Client: The target is the protein-methionine-sulfoxide reductase catalytic subunit MsrP: MYIKTDKTLPASEITDPAIFSRRRQIIKTLIAGAATFATTSAIAKEQAFSGNTAANLLPTPAELVENYNNYYEFSVDKAKIKTLAQAFNTDPWSVEVTGEVEKPGRFALDSILSRFPSEERIYRFRCVEAWSMVVPWQGFELRRLLNWVKPLSSAKFVKFTSVLSPEAMPMQKANAVLSWPYVEALRLDEAMHALTILATGIYGEPLPKQNGAPLRLVVPWKYGFKSIKAIVKIELLSHAPRTSWNLYAPEQYGFYANVNPLVPHPRWSQSSEHLLGSDLFTPRRQTEAFNGYGEHVAAMYSGMDLRHFY

The starting minibinder is: MKLTLEEALKIFEENGGDLDKFIIELQEKYQLSNKDLFDFFSSFFNFPGLSDNLEILKKKYKKQNQ

Consultant: Every structure and outcome here is a computational prediction, with nothing measured in a lab.

Client: What happens with L9F and Q64L?

Consultant: Predicted affinity is about unchanged, so the starting design remains the baseline. Neither position, in the binder's first and fourth helices, holds a steady target contact before or after, though the binder moves and its Ser51 stops resting against target Tyr72.

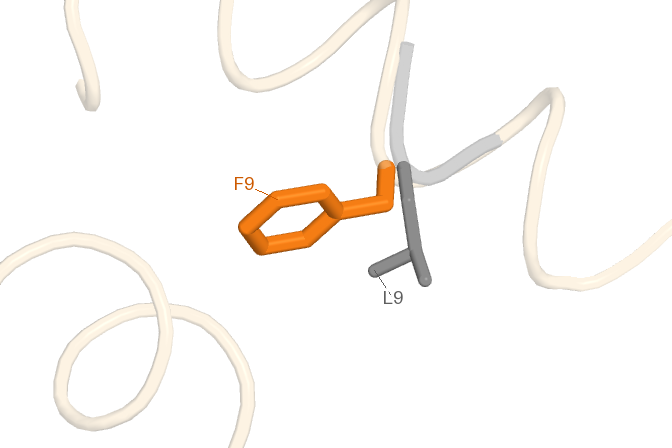
L9F has no target residue near enough to draw; close-ups show old side chains gray, new ones orange and target residues blue. Each close-up shows one of several predicted models, with close polar atoms joined by dashes; some don't hold up in repeat predictions, and the text doesn't count them.

Client: And N46W with L54M?

Consultant: This candidate is a poorer predicted binder. The loop tryptophan gains contact with target Arg267, but in helix 4, methionine loses leucine's hold on target Val76. That hydrophobic contact may matter more, though neither mutation is isolated.

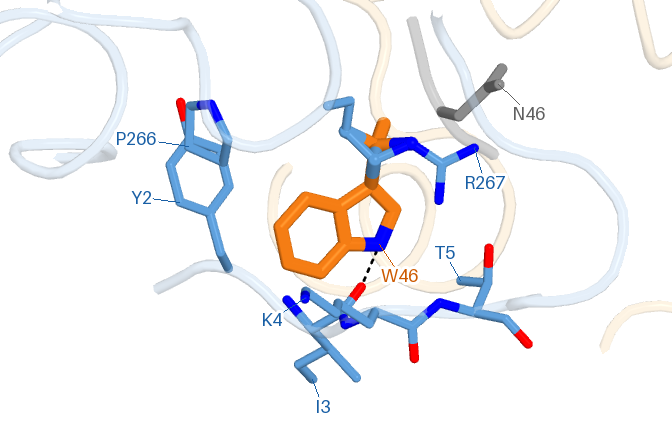
N46W with target residues including Pro266 and Arg267.

Client: What about P48K?

Consultant: Predicted affinity falls, and the binder cannot be placed reliably. Its Pro48 sits against target Glu129 and Trp268 and makes a backbone hydrogen bond to Arg267. Proline's rigid ring probably shapes this loop in a way flexible lysine cannot.

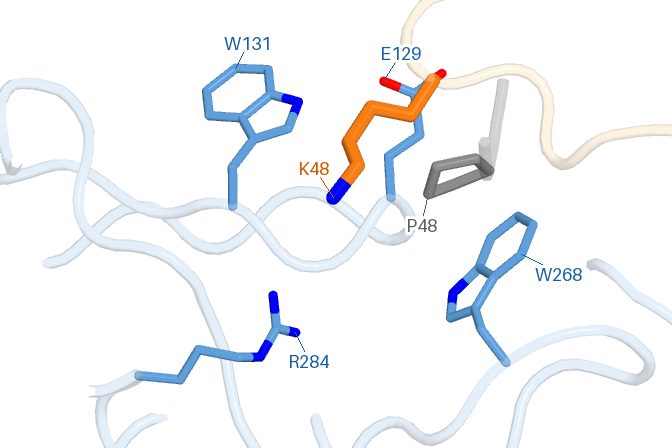
P48K with target Glu129, Trp131, Trp268 and Arg284.

Client: How do I23N and K35T fare?

Consultant: They are predicted to impair binding severely, leaving no dependable binding arrangement. Binder Ile23 only grazes target Val76, Met171 and Val177, while Lys35 lies against target Tyr248 and forms a salt bridge with Glu251. Threonine lacks that reach and charge, but polar asparagine could also unsettle helix 2.

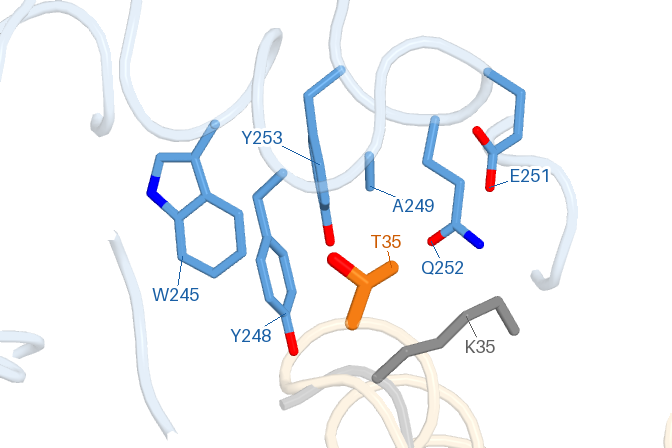
K35T with target residues including Tyr248 and Glu251.

Client: Suppose we combine F45H, D52E and L57T?

Consultant: The candidate is far less likely to bind, by the model, and its placement is uncertain. Binder Asp52 forms a salt bridge with target Lys78 close to negative Glu129, where a longer acid might fit poorly. Phe45 and Leu57 have no steady target contact, so making them polar may instead weaken the binder's core.

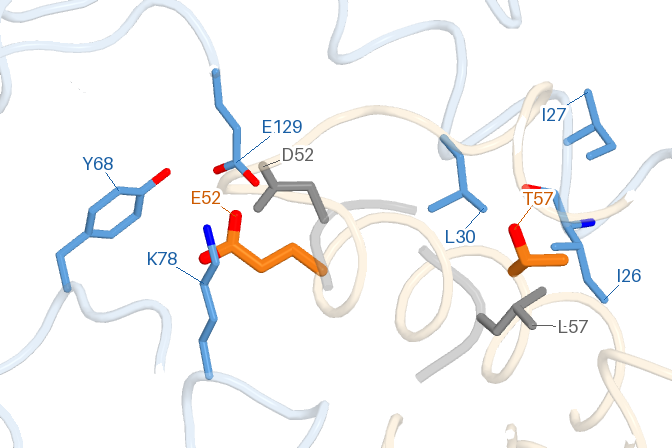
D52E and L57T on the earlier pose, with target residues including Lys78 and Glu129.

Client: What does G49S do?

Consultant: Predicted affinity rises, making this the baseline. The loop glycine only brushes target Tyr72 and Glu129, whereas serine settles against Glu129 as the binder repositions. A small polar side chain plausibly suits that acidic neighbor.

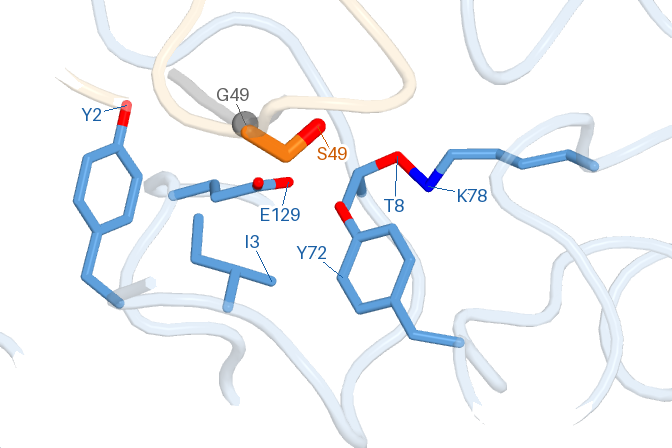
G49S with target residues including Tyr72, Lys78 and Glu129.

Client: How about N34G with S42Y?

Consultant: This is a better predicted binder, and both mutations join the baseline. In helix 3, glycine gives up asparagine's hydrogen bond to the target's Val177 backbone and its packing with Val177 and Leu178. Serine touches target Arg267, but tyrosine also reaches Trp268 and hydrogen bonds to the Arg267 backbone. The binder shifts, its Asp39 pairing with Arg267 and its Ser51 bonding to the target's Val76 backbone. Either the ring or the room left by glycine could be responsible.

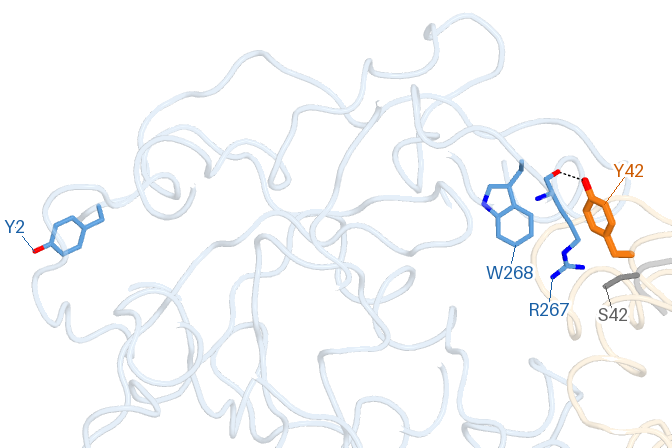
S42Y with target Tyr2, Arg267 and Trp268.

Client: And F47K?

Consultant: Predicted binding is essentially the same, and the baseline stays. Neither side chain at this loop position steadily touches the target, which may explain the tolerance. Elsewhere, binder Gln27 trades its bond to the target's Val177 backbone for contact with Ala176.

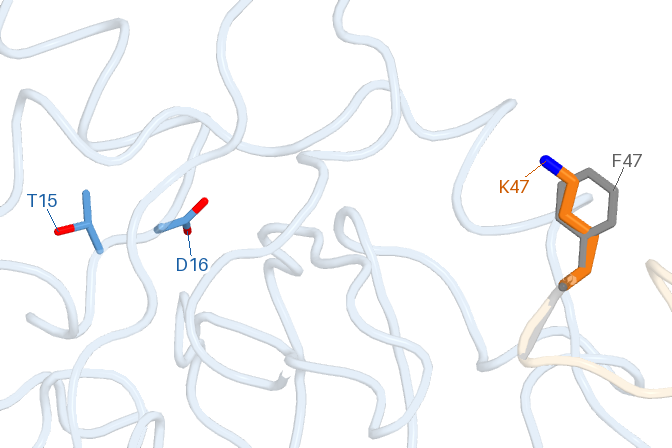
F47K with target Thr15 and Asp16.

Client: What comes of I24S, G34K and K58Q?

Consultant: Predicted affinity falls sharply, and no convincing complex emerges. Serine removes the hydrophobic bulk that binder Ile24 sets against target Met171 and Ala174. Glutamine cannot keep Lys58's salt bridge to target Asp77, and lysine at 34 may crowd target Val177 and Tyr248. Any of these could contribute.

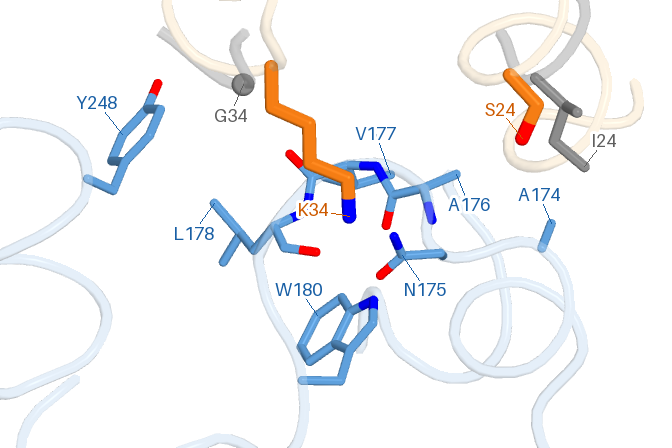
I24S and G34K on the earlier pose, with target residues including Ala174, Val177 and Tyr248.

Client: What about F38R with K59L?

Consultant: The candidate is predicted to bind more weakly. Binder Phe38 nestles among target Tyr72, Val177 and Trp245; arginine keeps only Trp245 of these and hydrogen bonds to Tyr253. Leucine loses Lys59's faint contact with target Asp16 and Pro17. A positive charge may be unwelcome near target Arg267, though that is an inference from a paired change.

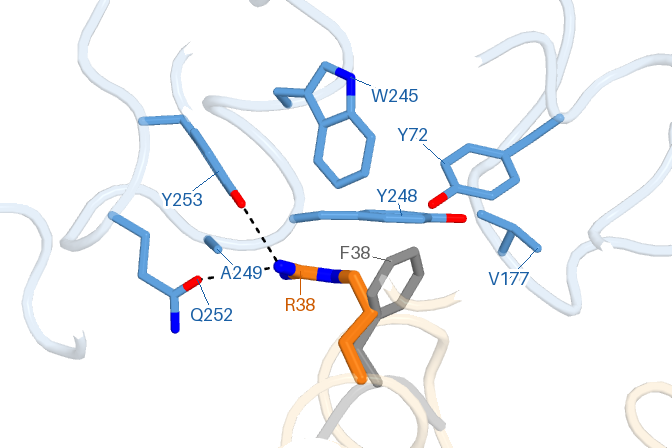
F38R with target residues including Tyr72, Val177, Trp245 and Tyr253.

Client: And I24L with K35D?

Consultant: That makes a much poorer predicted binder. Leucine keeps target Ala174 but loses Met171. Aspartate replaces lysine's contact with target Ala249 and salt bridge to Glu251 with a hydrogen bond to Gln252. Putting an acid near Glu251 may add to the cost.

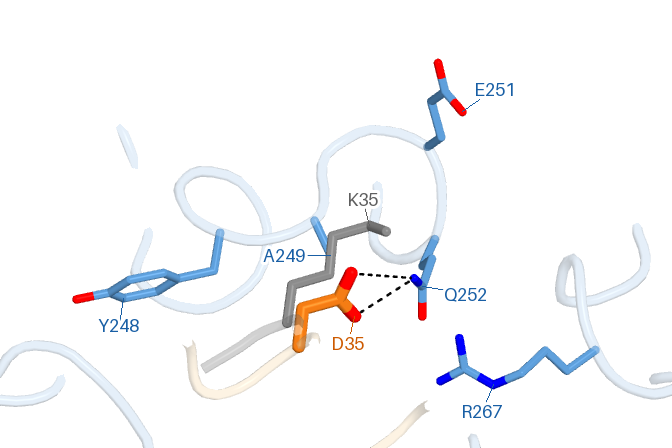
K35D with target residues including Ala249, Glu251 and Gln252.

Client: How does K35Y with F38E turn out?

Consultant: The pair is predicted to impair binding. Tyrosine touches target Ala249 and hydrogen bonds to Gln252, without the Glu251 salt bridge. Glutamate loses target Tyr72 and Val177, keeps Trp245, bonds to Tyr253 and pairs with Arg267. Binder Tyr42 also leaves target Trp268. The new polar contacts apparently do not cover the losses.

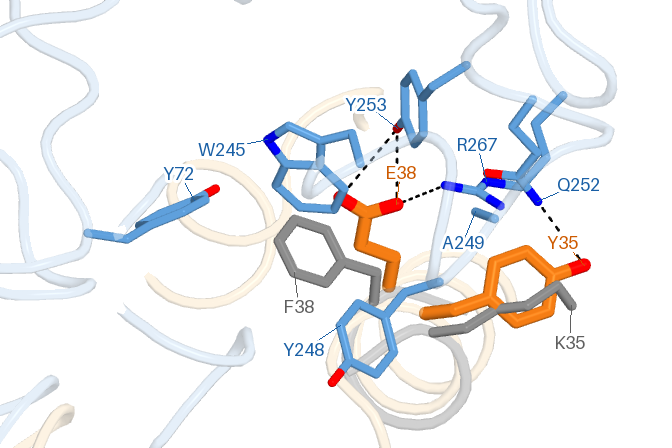
F38E and K35Y with target residues including Gln252, Tyr253 and Arg267.

Client: What happens with D20M and Y42L?

Consultant: Binding becomes far less likely, by the model, with no trustworthy placement. Binder Asp20, in helix 2, hydrogen bonds to target Ser75 and the Val76 backbone and forms a salt bridge with Lys80. Methionine cannot replace that network, and leucine lacks Tyr42's ring and hydroxyl for target Arg267 and Trp268. Both losses may matter.

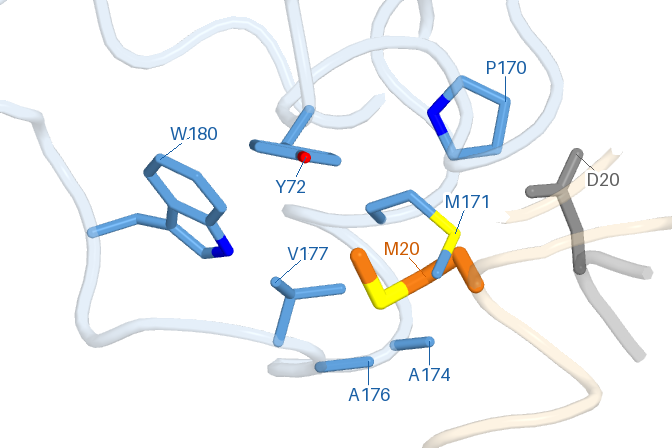
D20M on the earlier pose, with target residues including Met171 and Ala174.

Client: And F38E, F47K and K59E together?

Consultant: This candidate is predicted to bind more tightly and becomes the baseline. Glu38 trades phenylalanine's hydrophobic contacts for a salt bridge to target Arg267, plus packing and a hydrogen bond with Tyr248. Positions 47 and 59 make no steady contact. As the binder resettles, its Leu50 meets target Val177, while Tyr42 loses Trp268 and its Arg267 backbone bond. F38E fared differently alongside K35Y, so keeping Lys35 may matter, but no single mutation can be credited.

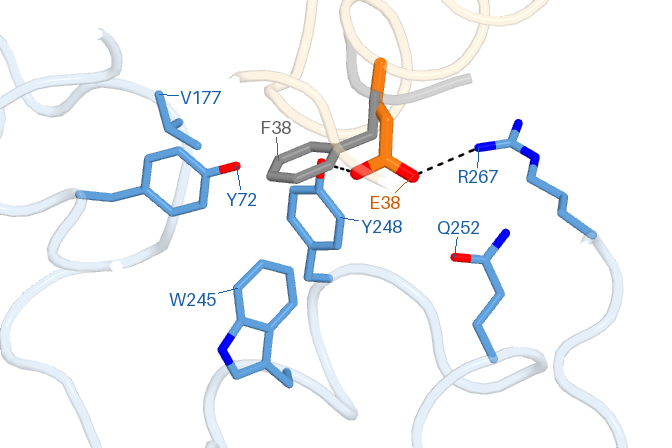
F38E with target residues including Trp245, Tyr248 and Arg267.

Client: What about I24L, G34A and D39E?

Consultant: Predicted affinity drops, so the baseline stands. Leucine now keeps target Met171 but loses Ala174. Alanine touches target Ala176, Val177 and Tyr248 but lacks the backbone hydrogen bond that Gly34 makes to Tyr248 in this baseline. Glutamate only skims target Arg267, where Asp39 forms a salt bridge. Even conservative swaps seem to disturb this fit.

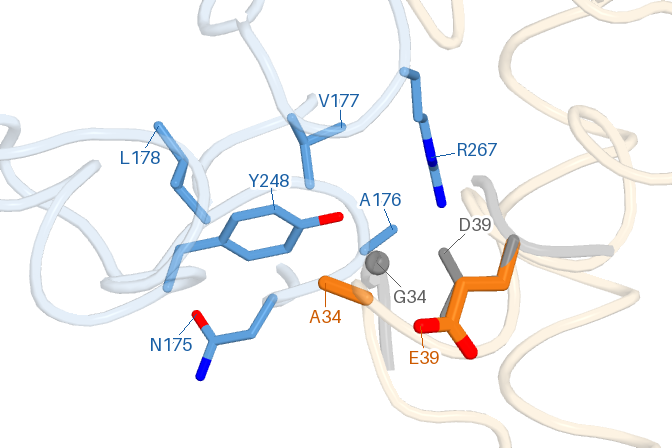
G34A and D39E with target residues including Val177, Tyr248 and Arg267.

Client: Which design is best overall?

Consultant: The one carrying N34G, F38E, S42Y, F47K, G49S and K59E, a far better predicted binder than the start, with a confidently modelled interface: MKLTLEEALKIFEENGGDLDKFIIELQEKYQLSGKDLEDFFYSFFNKPSLSDNLEILKEKYKKQNQ

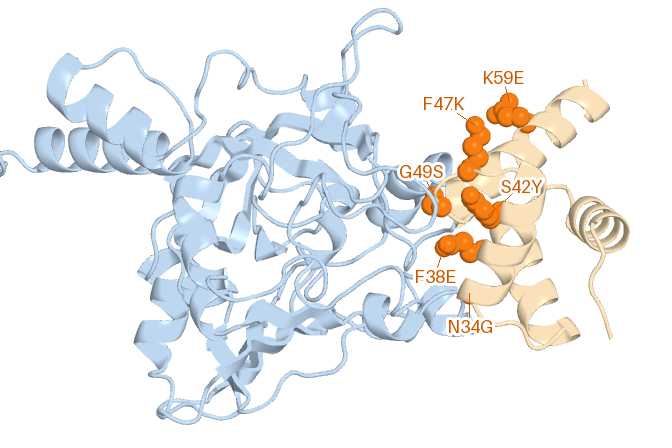
The final complex, with the target pale blue, the binder pale orange and mutated side chains as orange spheres.

Client: What does this target want from a binder?

Consultant: The predictions favor complementary charges around small hydrophobic contacts, though most of the evidence comes from combined mutations. In helix 2, they favor Asp20 for target Ser75, Val76 and Lys80, and Ile24 to span Met171 and Ala174. In helix 3, they favor tiny Gly34 and long Lys35 beside target Tyr248, with acidic Glu38 and Asp39 and aromatic Tyr42 around Arg267.

The loop suits rigid Pro48 against target Trp268 and small, polar Ser49, which ends up hydrogen bonded to Glu129. Helix 4 offers Asp52 to target Lys78, Leu54 to Val76 and Lys58 to Asp77.

Avoid lysine at 48, the one substitution that impairs predicted binding in isolation. Be wary of replacing Asp20, Ile24 or Lys35, enlarging Gly34, putting a positive charge at 38, or making the binder's likely core polar, since every candidate doing so is a poorer predicted binder.